The surface this binder covers on ScoF, a bacterial cold shock protein, is a face of beta strands with exposed aromatic rings, bordered by charged side chains and loops. The binder, a 90-residue miniprotein, lays its second and third helices across that face. All structures and binding effects described here come from computation, not from experiment.

Target sequence: MTGDDEPEPGTHEVWVPNRPYKETQFMAQGTVKWFNSEKGFGFIAQDGGPDVFVHYSSIDTQGFRTLEENQRVEFNITQGNKGPQAEQVRPI

Starting binder sequence: MSREELLRAILDFLRKFRRKARRRERRLRRLIRRRGRSESDVREVRDRMYRILNELAEDYDDDVAIEAAILAITAFQEMIRRIREEAESQ

Computed backbone of the complex, before any changes:
């Protein structure tokens, strides 16, 4: 048994996104498609993957928890009850 | 808001989104199926559909808009995935 099958971590863009693996060690990257600061949510166009929902509470910045359209970001993807969503979202 | 009111509002949002996005959805389907298609053209149509979603969200409570937007984007991406799979098997 190798550590390759550990839950939660994504090492690369492997084609098994739903398989549990060790906690995410690599951040996904993407471009903010849209963020509605009044509603507190938006979507990120993930590099090499499907668009991902982001809630304002998952934005990891020092100032306002908001994102700009076309902003490049780094983030983790977690599986929530409503599907995948971005966490620890920060500008790059 | 009661659970029934929430579900009704979500469905209302989704009906309006599909109506507003119908022409763009048809254009997107044609672009994805065409060999040699410009990826920038597909991206522009997709971006327009997201703008429709954002504008529509202004008319609903936050909880409704969030839930409806997740459902709309999920369905939209599944549509793109299916069309791409169809195009690749031709």

Each variant carries one or two swaps in the binder and is compared with the current lead, initially the starting design.

The first swap is Asp61 to Arg, in the loop between the two helices, where the aspartate grazes the target's Lys39. It is predicted to impair binding. The variant has no reliable placement on the target, perhaps because a positive charge now sits near the lysine.

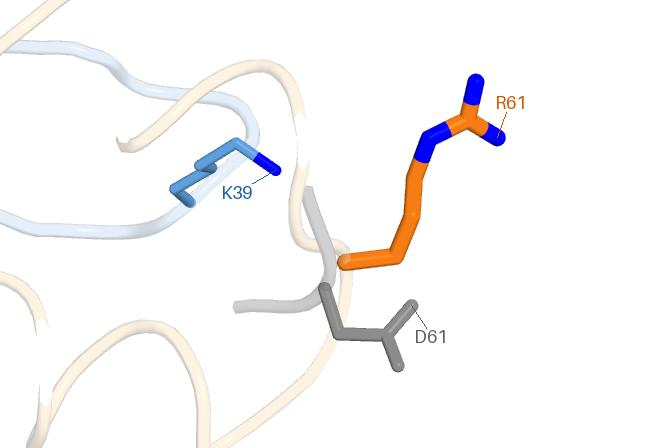
Asp61 to Arg beside the target's Lys39, with the old side chain in gray, the new one in orange and target residues in blue. In every panel, a dashed line is a polar contact in that particular model; the text counts only contacts that most of the models share.

Leu53, on the second helix, lightly touches the target's Trp34 and Phe43. With Leu53 to Gln, the modelled interaction gets weaker. No clear binding arrangement emerges; a polar amide is probably a poor neighbor for these rings.

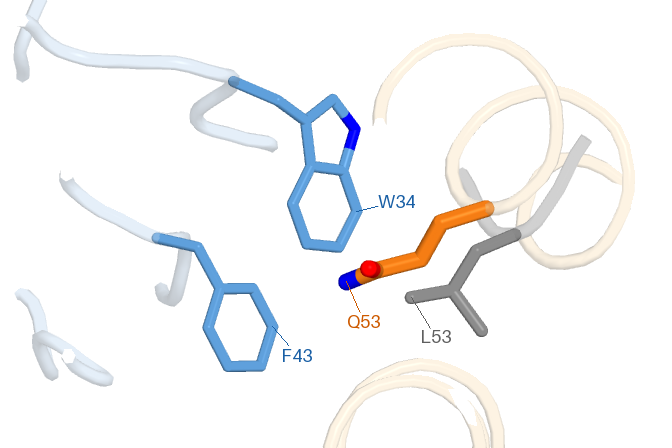
Leu53 to Gln, overlaid on the earlier design's pose, with the target's Trp34 and Phe43.

Ala65 to Tyr and Ile66 to Val come together on the third helix. Both original residues rest on the target's Phe41, and Ile66 also meets its Phe53. The predicted effect is negative, and the docking becomes uncertain. Tyrosine may overfill the alanine's space, though the two swaps cannot be separated.

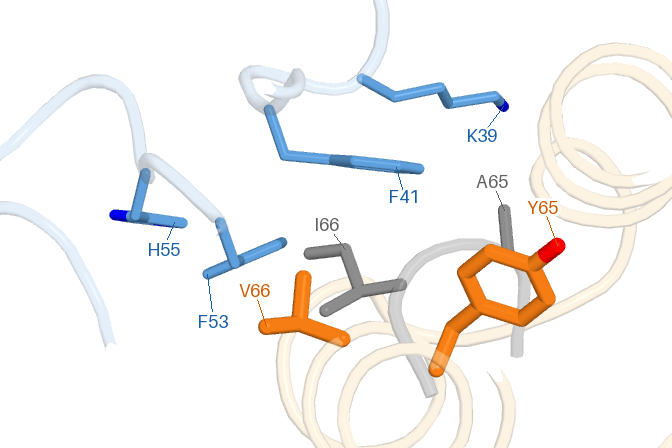
Ala65 to Tyr and Ile66 to Val near the target's Lys39, Phe41, Phe53 and His55.

Asp62 to Tyr replaces a third-helix residue that lies against the target's Lys39 and forms a salt bridge with it. This is predicted to diminish binding, and the complex is poorly defined. The lost charge pair, the bulky ring or both could be responsible.

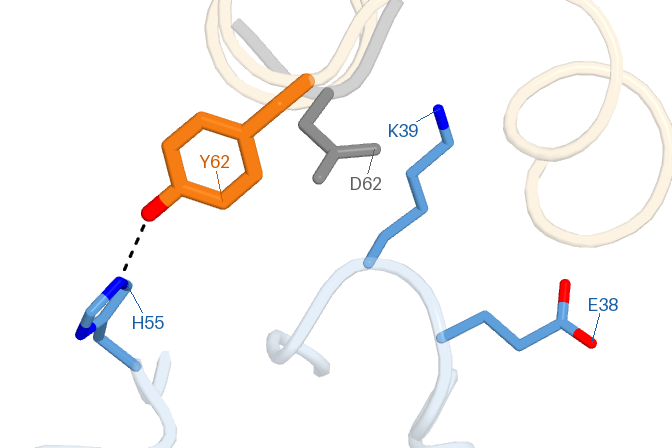
Asp62 to Tyr with the target's Glu38, Lys39 and His55.

Late in the second helix, Ala57 just brushes the target's Lys39. Changing Ala57 to Tyr weakens the modelled interaction. The variant finds no dependable position, possibly because there is too little room for a ring here.

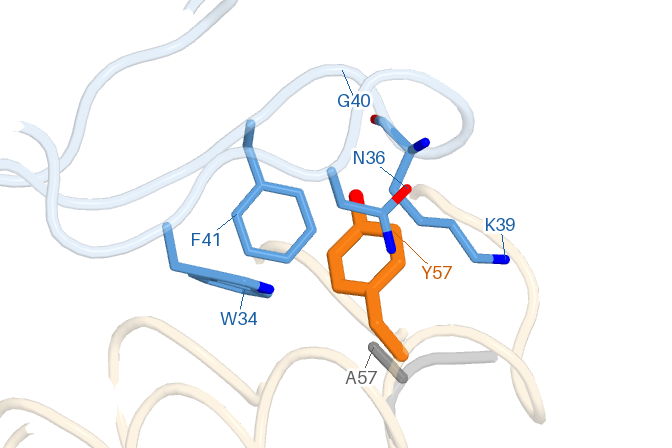
Ala57 to Tyr, overlaid on the earlier design's pose, near the target's Trp34, Asn36, Lys39 and Phe41.

Asp62 to Ile returns to the salt-bridge partner of the target's Lys39. Predicted binding is essentially unchanged, so the starting design stays the current lead. Isoleucine only skims the target's Lys39 and His55, while small contact gains and a loss occur elsewhere. The salt bridge appears dispensable, which suggests that tyrosine's size or shape was the trouble at this position.

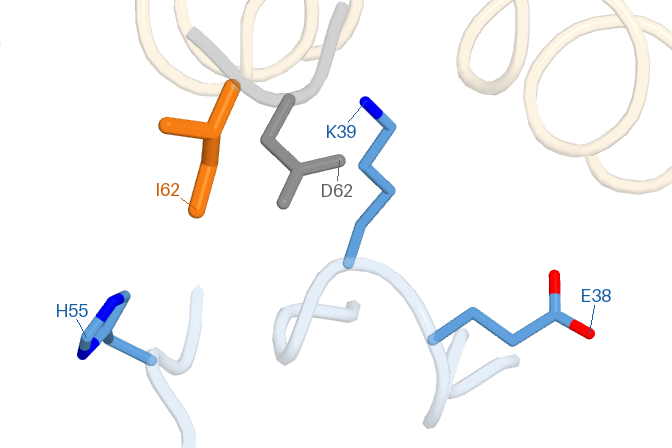
Asp62 to Ile with the target's Glu38, Lys39 and His55.

Arg43 to Tyr is paired with Tyr50 to Glu, both on the second helix. Arg43 has no lasting target contact, whereas Tyr50 lies against the target's Lys33 and Asp51 and hydrogen bonds to the latter. The pair is predicted to impair binding and yields no trustworthy complex. Putting a carboxylate beside that aspartate is a plausible cause, although neither swap is isolated.

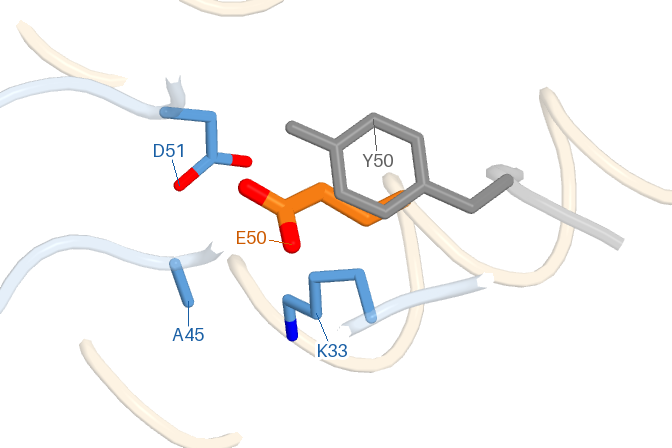
Tyr50 to Glu, overlaid on the earlier design's pose, with the target's Lys33, Ala45 and Asp51.

Ile66 to Ser puts a small polar residue where isoleucine meets the target's Phe41 and Phe53. The modelled interaction gets much stronger, and this variant becomes the current lead. Serine still touches both rings. The binder's Arg46 now reaches the target's Asp51, its Tyr50 reaches Phe43, and its Ala57 makes a backbone hydrogen bond to Lys39, while its Arg51 loses a salt bridge to the target's Glu69. Removing bulk may let the helices settle more favorably across the face.

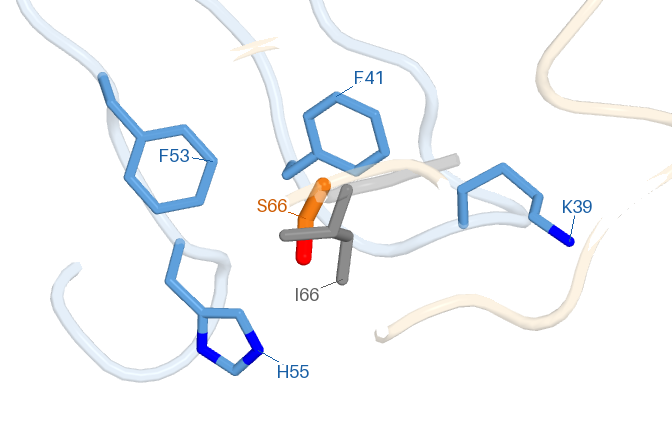
Ile66 to Ser with the target's Lys39, Phe41, Phe53 and His55.

The next variant combines Arg46 to Trp with Tyr50 to Ile. In the current lead, Arg46 forms a salt bridge with the target's Asp51, and Tyr50 spans the target's Lys33, Trp34, Phe43 and Asp51. The predicted effect is strongly negative. Tryptophan hydrogen bonds to Asp51 but cannot pair with its charge, and isoleucine keeps only Trp34 and Phe43. The binder's third helix also loses some aromatic contacts, so the cost may be spread widely.

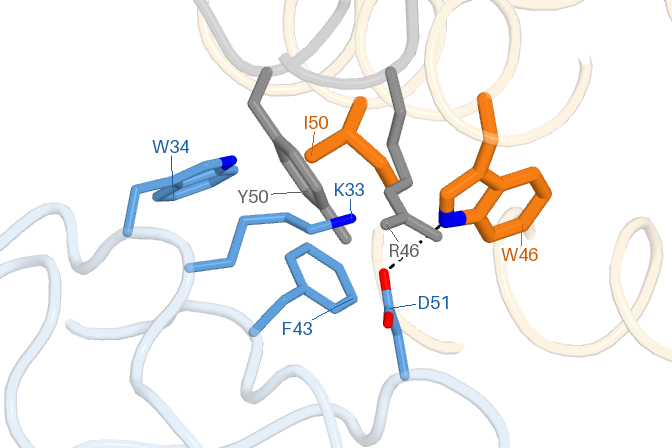
Arg46 to Trp and Tyr50 to Ile with the target's Lys33, Trp34, Phe43 and Asp51.

Leu53 to Phe accompanies Glu67 to Met. The leucine grazes the target's Trp34, and the third-helix glutamate makes a salt bridge with the target's Lys82. Together they are predicted to diminish binding sharply. With no settled pose to inspect, crowding and the lost charge pair both remain possible explanations.

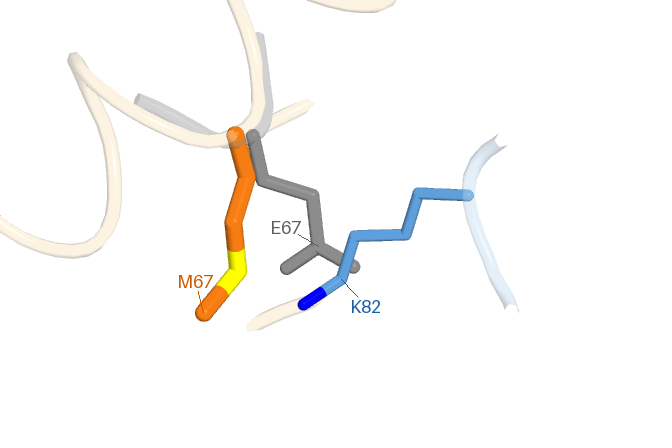
Glu67 to Met, overlaid on the earlier design's pose, beside the target's Lys82.

Asp47 to Leu changes a second-helix residue that forms a salt bridge with the target's Lys33. The modelled interaction becomes far weaker, and the binder's placement is unclear. Leucine cannot complement the lysine, so this charge pair seems to matter more than the one at Asp62.

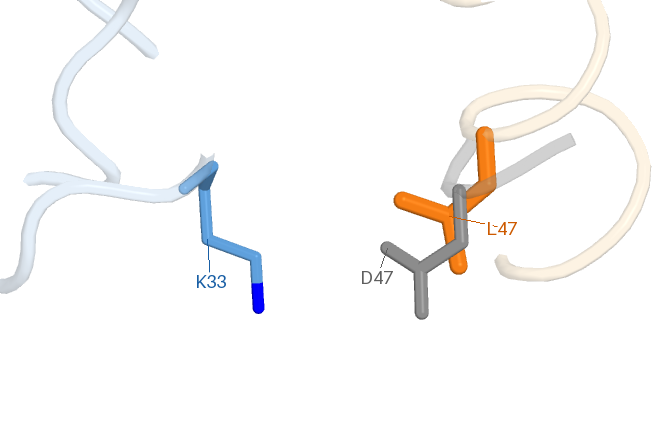
Asp47 to Leu beside the target's Lys33.

Tyr50 to Arg, on its own, replaces the ring that touches the target's Lys33, Trp34 and Phe43 and hydrogen bonds to its Asp51. It is predicted to impair binding severely. No convincing arrangement results. Arginine could pair with the aspartate, but it probably fits the aromatic surface less well and brings positive charge close to the lysine.

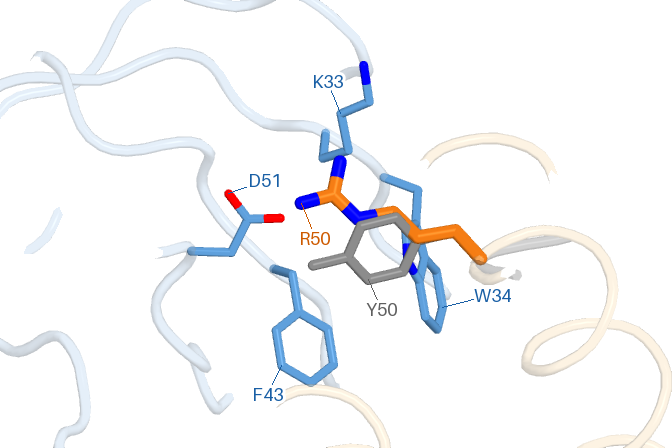
Tyr50 to Arg, overlaid on the earlier design's pose, with the target's Lys33, Trp34, Phe43 and Asp51.

The same Tyr50 to Arg swap now comes with Arg43 to Glu, at a position without steady target contact. Again the predicted effect is strongly negative. The binder's Glu43 pairs with the target's Lys33 and its Arg50 with Asp51, but the salt bridges from its Asp47 and Arg46 disappear. Arg50 also sits near the like charge of Lys33 and misses the target's Phe43. The new charge pairs seem merely to displace old ones.

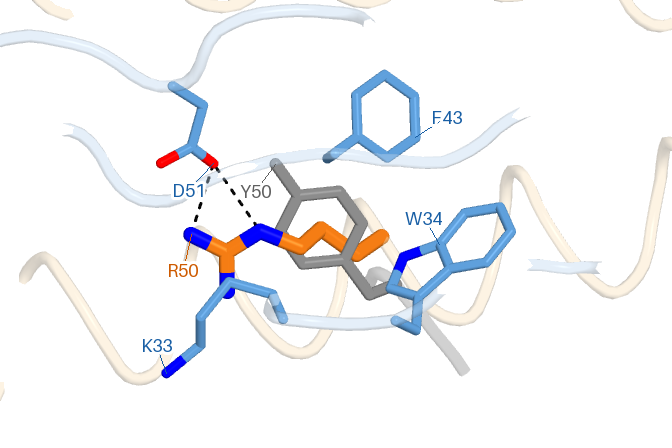
Tyr50 to Arg with the target's Lys33, Trp34, Phe43 and Asp51.

Ile70 to Gln and Gln77 to Asn both lie on the third helix. Ile70 rests on the target's Phe53; Gln77 touches the target's Pro50 and Asp51 and hydrogen bonds to the Asp51 backbone. The pair is predicted to boost binding and is carried forward with Ser66. Glutamine keeps Phe53, reaches the target's Lys82 and hydrogen bonds to its Gly83 backbone, while asparagine retains the bond to Asp51. Aromatic contacts shift from the binder's Ala65, Ser66 and Ala69 toward its Leu53 and Ala57. The added hold on the target's loop may explain the gain, but neither swap is tested alone.

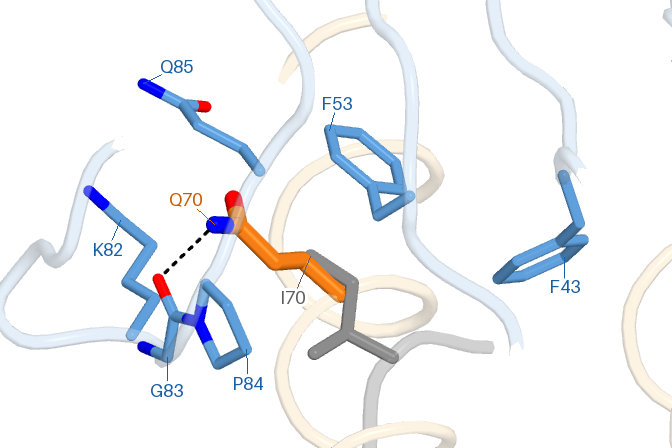
Ile70 to Gln with the target's Phe43, Phe53, Lys82, Gly83, Pro84 and Gln85.

Tyr50 to Leu is combined with Ser66 to Trp. The tyrosine still spans the target's Lys33, Trp34, Phe43 and Asp51, and the serine touches its Phe41. The modelled interaction gets much weaker, leaving the pose unresolved. Either swap could contribute: leucine lacks the ring and hydroxyl, and tryptophan adds bulk where a small residue was favored.

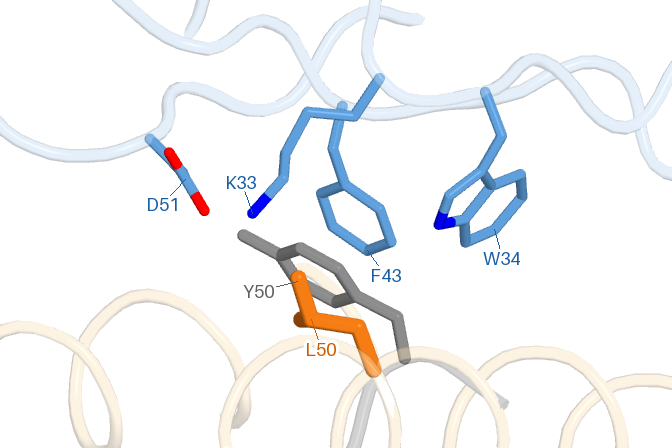
Tyr50 to Leu with the target's Lys33, Trp34, Phe43 and Asp51.

Ile73 to Leu exchanges one isomer for another at a third-helix position touching the target's Phe43. This is predicted to improve binding, and the variant takes over as the current lead. Leucine keeps Phe43 and also reaches the target's Asp51, Val52 and Phe53. Branching farther from the backbone probably lets it fill this patch more completely.

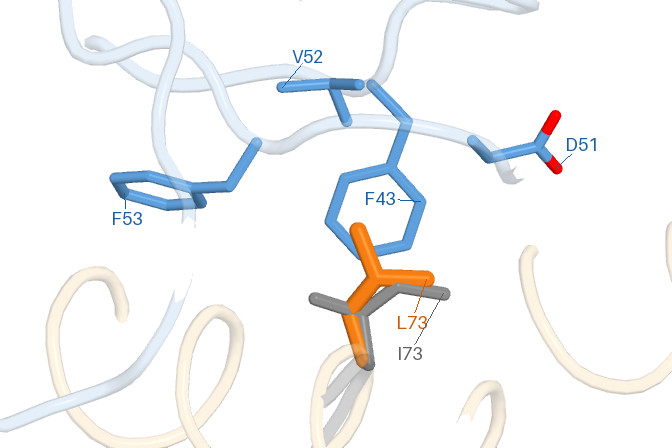
Ile73 to Leu with the target's Phe43, Asp51, Val52 and Phe53.

Arg46 to Ala comes with Ala65 to Val. By now Arg46 only brushes the target's Asp51, and Ala65 lightly touches its Lys39 and Phe41. The predicted effect is large and negative. Ala46 makes no steady contact. Valine presses against Phe41, but the binder's Ser66 loses that ring and its Glu58 loses a hydrogen bond to the target's Asn36. Valine may nudge the helices out of place, though losing the arginine could matter as much.

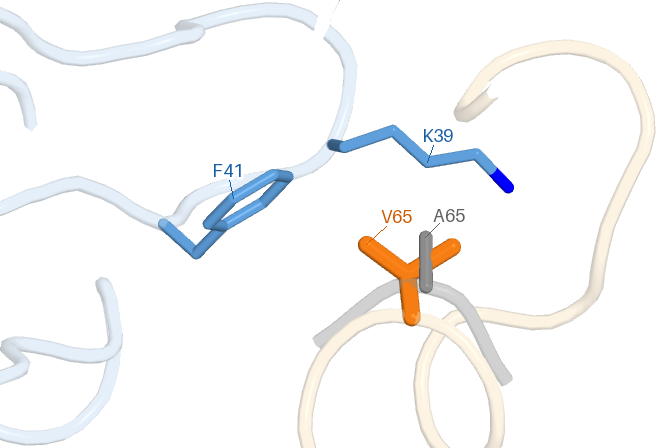
Ala65 to Val with the target's Lys39 and Phe41.

Ala69, on the third helix, sits against the target's Phe41. Ala69 to Asn is predicted to diminish binding greatly, and no well-defined complex forms. A larger, polar side chain probably finds neither room nor hydrogen-bond partners among the rings.

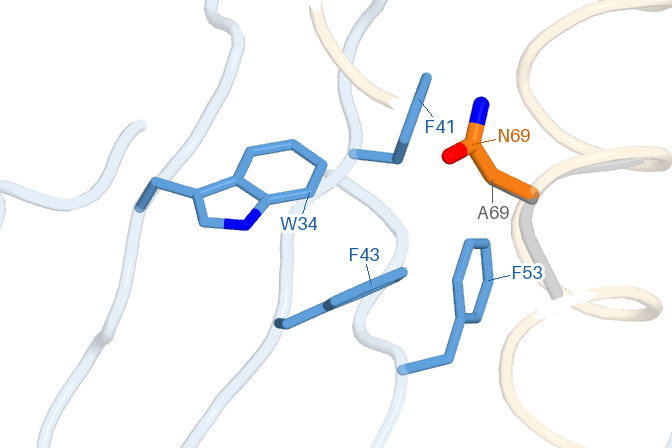
Ala69 to Asn, overlaid on the earlier design's pose, with the target's Trp34, Phe41, Phe43 and Phe53.

Arg46 to Ile alters only the residue that brushes the target's Asp51. The modelled interaction is much weaker. Isoleucine makes a similarly faint contact, and the binder's Arg43 gains a salt bridge to Asp51, so the contacts do not explain the drop.

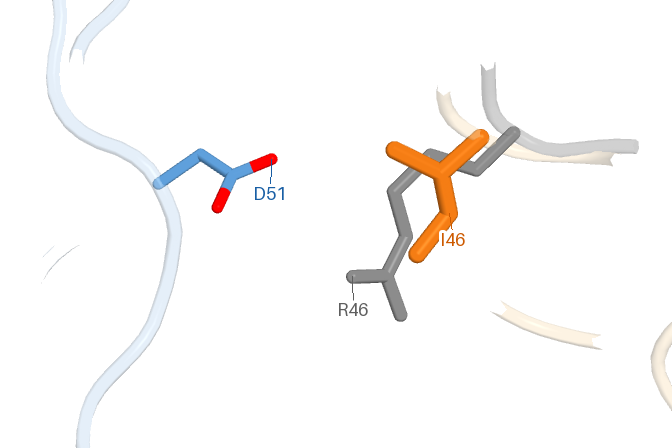
Arg46 to Ile beside the target's Asp51.

The best design overall carries Ile66 to Ser, Ile70 to Gln, Ile73 to Leu and Gln77 to Asn, all on the third helix. Its interface is modelled with confidence, and it is predicted to bind far better than the starting design.

Final binder sequence: MSREELLRAILDFLRKFRRKARRRERRLRRLIRRRGRSESDVREVRDRMYRILNELAEDYDDDVASEAAQLALTAFNEMIRRIREEAESQ

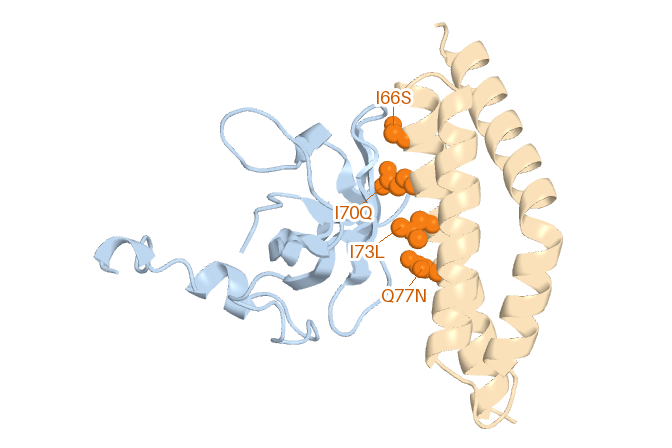
The whole final complex, with the target in pale blue, the binder in pale orange and side chains that differ from the start as orange spheres.

Over the target's Trp34, Phe41, Phe43 and Phe53, the predictions favor close fit over added bulk. That means small binder residues at positions 57, 66 and 69, and probably 65, with leucines at 53 and 73. Tyrosine suits position 50, where it joins aromatic contact to a hydrogen bond with the target's Asp51; every variant replacing it is predicted to bind less well.

Around the rim, the predictions favor the binder's Asp47 opposite the target's Lys33, and keeping Arg46 near the target's Asp51 despite its faint contact. As a pair, Gln70 and Asn77 are favored too, offering amides to the target's backbone at Gly83 and Asp51. In the final model, the binder's Gln70 also hydrogen bonds to the target's Gln85, and its Thr74 to the Lys82 backbone. Position 62 accepts aspartate or isoleucine. The changes to avoid, by these predictions, are large rings at 57 or 62, arginine at 61 near the target's Lys39, amides at 53 or 69, and giving up Tyr50 for a new salt bridge.